Our target is a DUF6950 domain-containing protein from Enterobacteriaceae, or possibly one domain of it. The site spans a helix near the N-terminus and a group of strands and loops toward the C-terminus.

Here is the target: MLNQDYIKQALITDFINETVGHQFEYGKYDCNLQMVKLVDILTGSDHYQKLHNKYSCPKTGFALSKKEIGFTDTMSFINHYFDQEELPSFDNGNILVFSQKQRNKKTYHVALVYSGYALAVNGRGVYQMVPASMVEYESSWRIKPCQ

And here is the starting binder, an antibody Fv: VH: QVQLPESGPRLVKPSETLSLTCSVSGESINSRYAWWTWIRQHPGKGLEWIGNIEYTGTTDYSPSLKTRLTISIDTSKNQFYLRLNSATAADTAVYYCARHGLPKIRDKSSYLTMDVWGQGTTVTVSS VL: DIVMTQSPLSLPVTPGEPASISCRSSQSLPEYTAVNSIDWYLQKPGQSPQLLIYLVAFRFSGVPDRFSGSGSGTYFTLKISRVEAEDVGVYYCMQISLNTDTFGQGTKVEIK

The two are predicted to dock like this:
């Protein structure tokens, strides 16, 4: 019970720190993979290993996700595992969601919240931890209760 | 305490190569949790970014200097280097090295880009 | 090339009064960046530059709370709520971009 919580905390913080200092790269160091890894740690699923190092762009990543884990896009995954918060709590394991329109296509990005910080890509394109309040998010989401 | 003393010849002749060393103490440069930077400041002028280097040897260079510029790193000596070929009087400046820190969870010692600067070394390019 | 434009370039002040410096970037960040990597530095006379503000709005350790930063997109501001004599020097903004770092021209703050 409490030992399980310590194990999950260690796994999440180790994953975050392994990501810090790496360049954003689809299929290796991207925000969808981070969210997938978080969910695996919290729920005991095995999605991450089915995706990691197996795609190099958003299109092939979403096709692989549909094939291997059954989710066609970022928001369908979020809606399955997370509940939207009316006000951001910045609790451990929350995610902040933002979007950008590129070439008439809206793409969603996430920032993983832990210890009051968010795992975010800086201006260099490198992952670092920043205060969670600095992220210009559109919505905030909490992991669903145990299922 | 991280310190970044700059060193190298203070007088360089025109057309020769300007070469500087930044010696890092108090921290290993063999780490992805920082990158290393050269900056200069011409007499009476503002700061000019020269370039960055990571422990892997990956660099980013100022577009205006890129054709003459080489930045290199030696992780075994904990040093990184600036080479600027074909020096002219316009390269006379104070040269600084600096650290860009990359914060991680449970290590709150640095959240900062250029949180540590060297004291600077003046290089004069003159015949 | 990315350009950071500071305004004003010279700012004479009376101690106890507020001061404001702006910085405008010629380029916005890539779609996947979640934060603006904008720093502010002060170079006091005869010294190396020192960090004041990072990530637009966060004060570096030991920086007095009379200093504050704000902004978004391509426009950023440093404010000093009540200027003190020790605040004289040249202030620089800097943007970290994908493959370049770019300083503004500097704003010289001096006592009238």

Numbering is sequential along each chain. Residues marked VH or VL are the binder's, and all others are the target's. Every structure and binding effect here is a computed estimate that experiments would have to confirm.

At the start, VH CDR-H1 and CDR-H3 meet the target around N17, while VL CDR-L1 lies along A120 to G123. Target R124 forms salt bridges with VH D60 and VL D101. We compare each design with the best so far, the incumbent.

We begin with VH K108G in CDR-H3: probably a far worse binder. The lysine has no steady target contact, yet with glycine the model cannot place the antibody reliably. Contacts don't explain this, though glycine's flexibility might unsettle the loop. We keep the starting design.

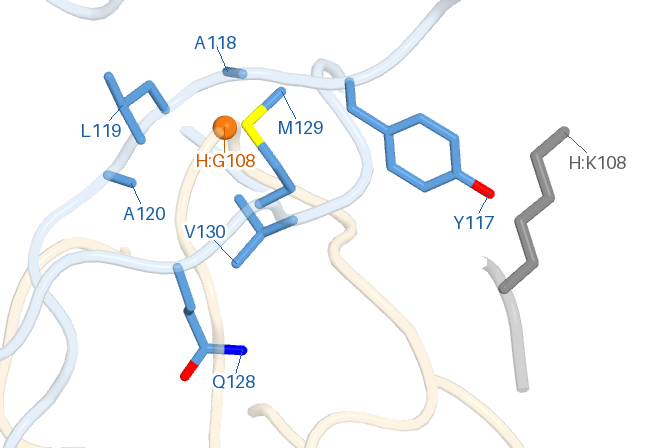
VH K108G overlaid on the earlier pose near target Y117, Q128 and M129, with the old side chain gray, the new one orange and target residues blue. Throughout, dashed lines are the polar contacts of just the one model drawn; the discussion ignores those that don't recur across predictions.

VL S37V in CDR-L1 is expected to leave affinity about intact. Serine hydrogen-bonds to the backbone of G123, whereas valine, lacking a hydroxyl, rests against N122. VL V35 gains a backbone hydrogen bond with V121, and VH L102 loses V126. These trades seem to cancel, and the incumbent stays.

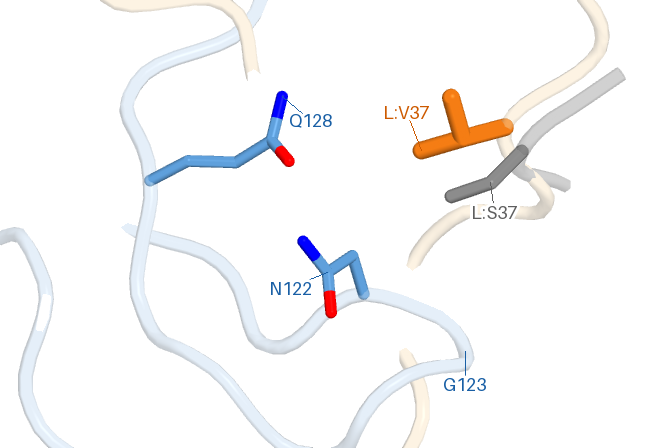
VL S37V beside target N122, G123 and Q128.

For VL A34P, also in CDR-L1, the computed outcome is positive for binding. Proline keeps alanine's contacts with F98 and A120, adds V135, and shifts the backbone hydrogen bond from V121 to E136. VL T33 now bonds to the V121 backbone, and VH L102 moves from V126 to Q128, while VH I105 loses Y114 and VL Y32 loses F24. The ring plausibly stiffens the loop and covers more nonpolar surface. This becomes the incumbent.

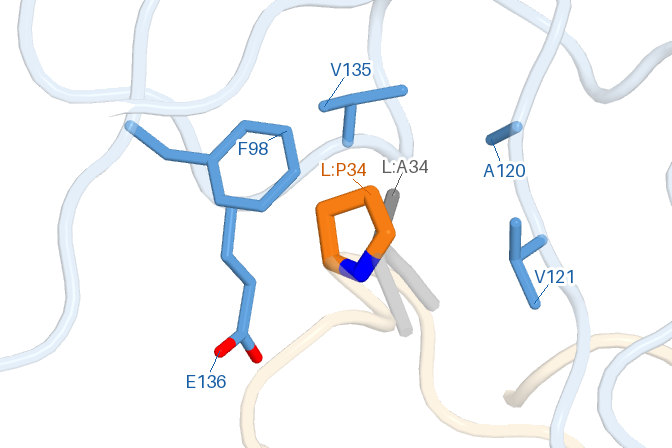
VL A34P with target F98, A120, V121, V135 and E136.

Under VL T33V/F58V, predicted affinity goes up. In CDR-L1, valine gives up threonine's hydrogen bond to lie against V121 and N122. In CDR-L2, the smaller side chain keeps M134 but lets go of P131. VL L29 and VL I96 reach G123, and VL Y32 regains F24. The light chain may sit more snugly, though we cannot credit either swap alone. Both carry forward.

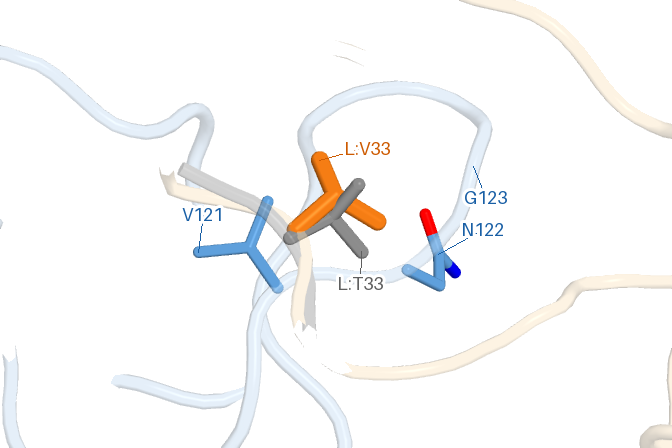
VL T33V beside target V121, N122 and G123.

We try VL I96V in CDR-L3, and binding holds steady in the model. Valine is one carbon shorter but still touches G123 and R124, so that carbon appears dispensable. VH W35 and VH L102 pick up V126 with no evident benefit. We keep isoleucine.

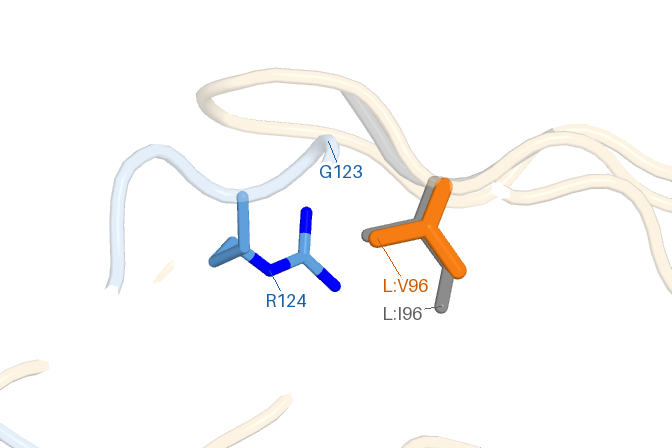
VL I96V against target G123 and R124.

The modeled complex suggests that VH K104I in CDR-H3 loosens binding. Lysine only grazes N17, and isoleucine settles against V20 instead. Across the interface, however, VL E31 loses a hydrogen bond to Q102 and VL Y32 loses F24. A branched side chain may suit this loop less well, despite its new hydrophobic contact. Lysine stays.

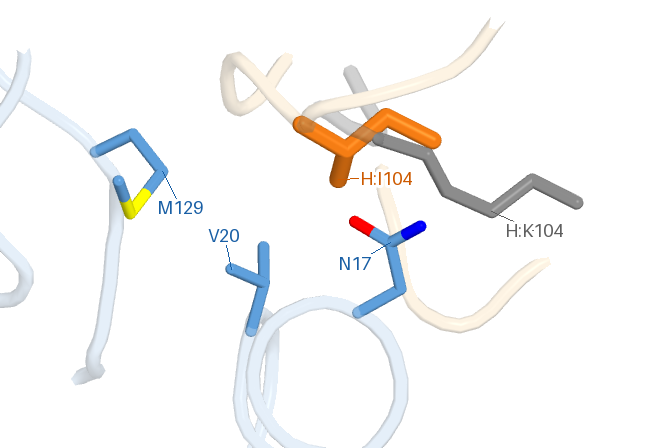
VH K104I near target N17, V20 and M129.

Now VL E31S in CDR-L1: probably a neutral change. Glutamate touches Q100 and H109 and hydrogen-bonds to Q102, while the shorter serine retains only Q100. Those longer-reaching contacts apparently contribute little. The incumbent stands.

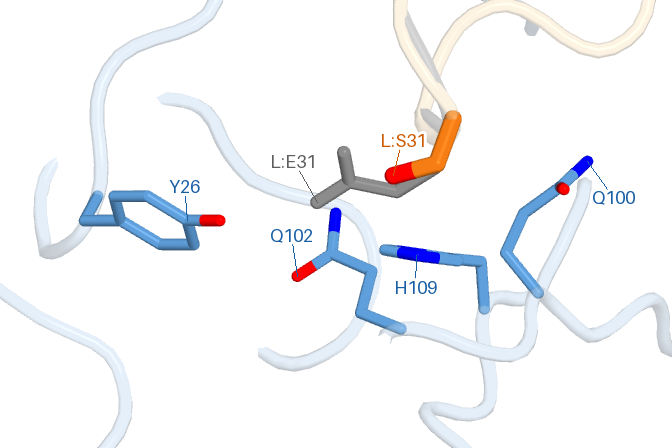
VL E31S with target Q100, Q102 and H109.

VH R32F in CDR-H1 is expected to lower affinity. Arginine hydrogen-bonds to the backbone of N17, E18 and V20, forms a salt bridge with E18, and touches G21 and H22. Phenylalanine merely leans on V20 and G21. VH Y33 and VH I105 also lose their bonds to N17, and VH I105 loses I16. The end of a helix exposes backbone carbonyls, which likely explains the preference for a positively charged donor. We keep arginine.

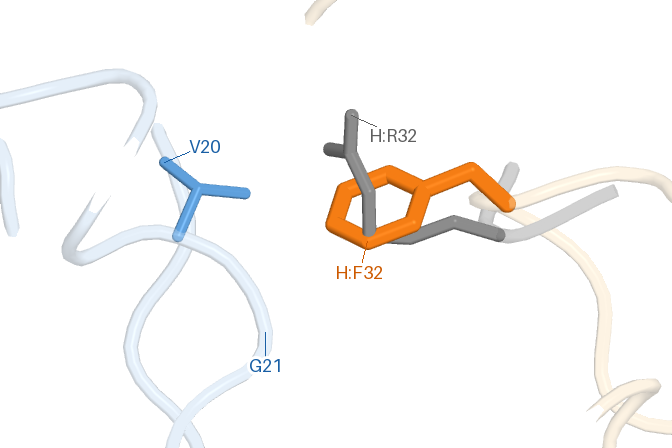
VH R32F near target V20 and G21, with the old binder overlaid on the new pose.

For VH R106K in CDR-H3, the computed outcome is flat. Arginine only brushes N17, and lysine has no lasting contact. VL E31 loses its bond to Q102, again at little apparent cost. Either basic residue seems acceptable, and the incumbent is unchanged.

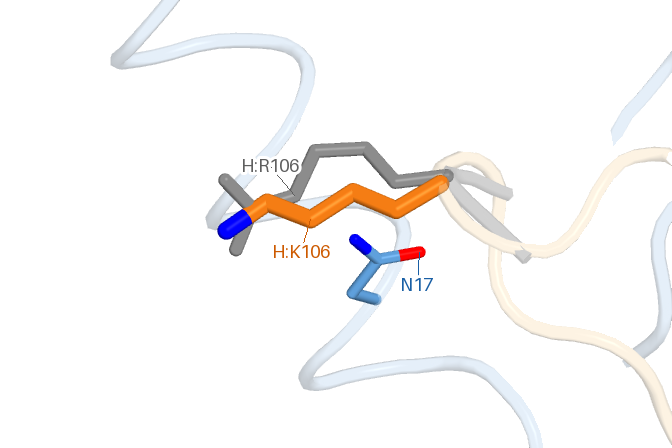
VH R106K near target N17.

Under VL V35F in CDR-L1, predicted affinity goes up. Valine touches V130 and V135. Phenylalanine gives up V135 but spreads across A120, V121, N122, Q128 and V130, suggesting room that valine leaves unfilled. VH W35 gains V126, VL V33 gains G123, and VL Y32 trades F24 for H109. The broader packing seems to outweigh lost hydrogen bonds from VL E31 to Q102 and VL S37 to G123. We adopt the swap.

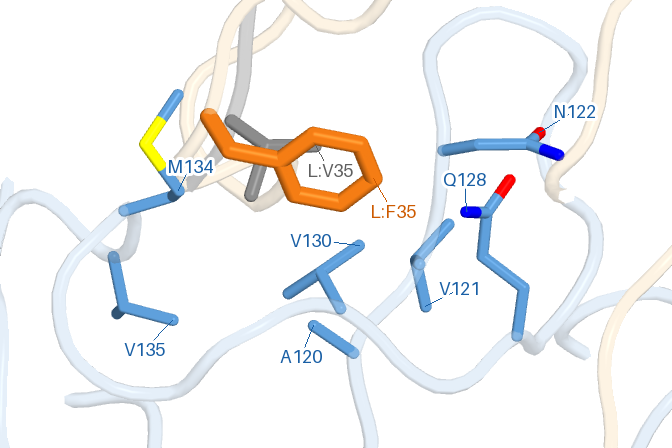
VL V35F among target A120, V121, N122, Q128 and V130.

We try VH P103W/VL D101I, and modeled binding drops sharply. In the incumbent, the CDR-H3 proline lightly touches V20, Q128 and M129, and the CDR-L3 aspartate pairs with R124. The variant has no dependable docking position, so we cannot read its contacts. Tryptophan may be too bulky, isoleucine cannot form the salt bridge, and either or both could be responsible. We take neither.

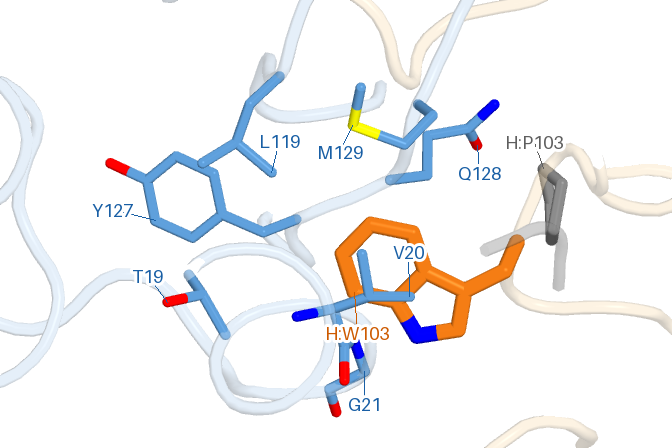
VH P103W overlaid on the earlier pose near target V20, Q128 and M129.

The modeled complex suggests that VH I105K in CDR-H3 greatly loosens binding. Isoleucine nestles among T13, I16, Y114 and M129, with its backbone bonded to N17. Lysine holds none of these. VH Y33 and VH K104 lose contacts with N17, and VH R32 loses packing against E18. Burying a charge in this largely nonpolar patch is probably too costly. Isoleucine stays.

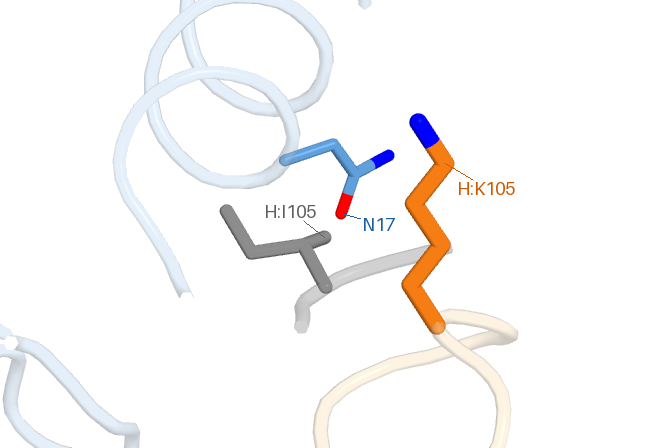
VH I105K near target N17, with the old binder overlaid on the new pose.

Next, VH P103L/VL L98P: probably a better binder. In CDR-H3, leucine replaces proline's glancing contacts with packing against Y117 and M129 and a backbone hydrogen bond to M129. Unlike proline, it has an amide hydrogen to offer. VH I105 also gains Y117. In CDR-L3, the new proline loses leucine's backbone bond to G123 and only skims G123 and R124. The contacts point toward the VH swap, but no design isolates it. Both join the incumbent.

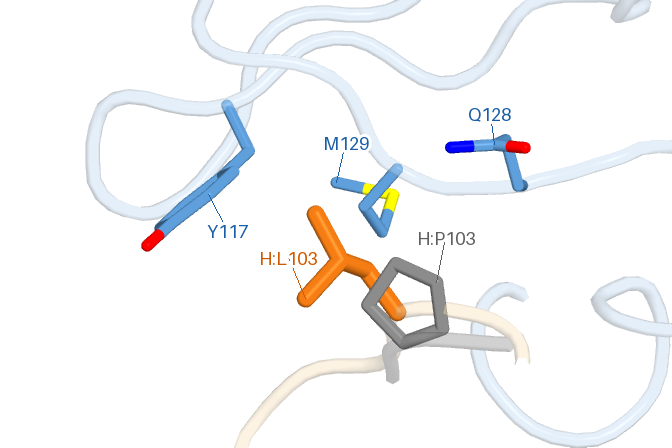
VH P103L with target Y117, Q128 and M129.

VL Y32N in CDR-L1 is expected to lower affinity greatly. Tyrosine lies against H109 and V121. Asparagine instead touches and hydrogen-bonds to T107, while its backbone bonds to Q102. The pose shifts, and VH R32 loses its salt bridge with E18 and its bond to the N17 backbone. The aromatic ring may help position the whole Fv, so we keep it.

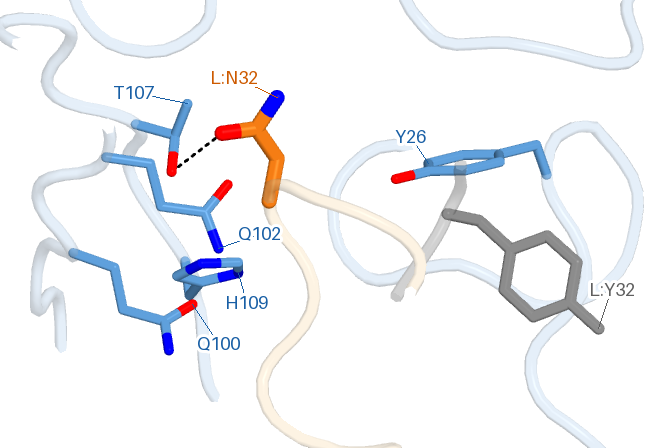
VL Y32N near target Q102, T107 and H109, with the old binder overlaid on the new pose.

The best design overall therefore carries VH P103L and VL T33V/A34P/V35F/F58V/L98P. It has a confidently modeled interface and is predicted to bind far better than the start.

Its sequence is: VH: QVQLPESGPRLVKPSETLSLTCSVSGESINSRYAWWTWIRQHPGKGLEWIGNIEYTGTTDYSPSLKTRLTISIDTSKNQFYLRLNSATAADTAVYYCARHGLLKIRDKSSYLTMDVWGQGTTVTVSS VL: DIVMTQSPLSLPVTPGEPASISCRSSQSLPEYVPFNSIDWYLQKPGQSPQLLIYLVAVRFSGVPDRFSGSGSGTYFTLKISRVEAEDVGVYYCMQISPNTDTFGQGTKVEIK

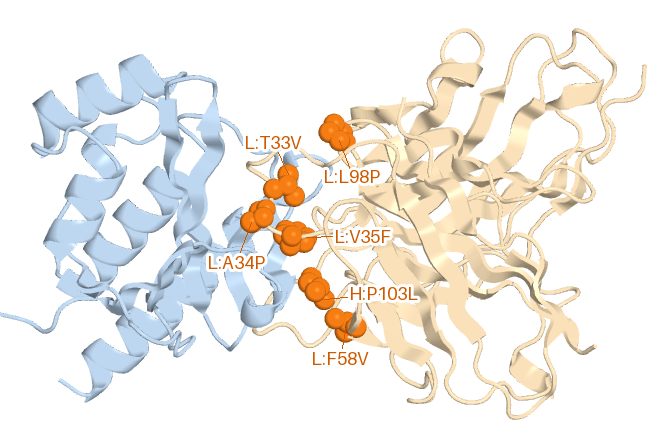
The final complex, with the target pale blue, the binder pale orange and side chains that differ from the start as orange spheres.

So what does this target want? Along its strands, the predictions favor nonpolar coverage from CDR-L1: an aromatic at VL 32 against H109 and V121, proline at VL 34 against F98 and V135, and phenylalanine at VL 35 between A120 and V130. Valines at VL 33 and VL 58 are favored as a pair.

Around the helix, they favor arginine at VH 32 for E18 and the nearby backbone, and hydrophobic isoleucine at VH 105. Leucine at VH 103 extends that packing along M129, though it is tested only alongside VL L98P. Target R124 retains its acidic partners, VH D60 and VL D101, whose separate contributions remain untested.

The modest swaps at VL 31, VL 37, VL 96 and VH 106 make little predicted difference. What the predictions advise against is a charge at VH 105, a small polar residue at VL 32, phenylalanine at VH 32, and VH P103W combined with VL D101I. They also disfavor isoleucine at VH 104 and glycine at VH 108, where the original lysines appear to matter despite little or no direct contact.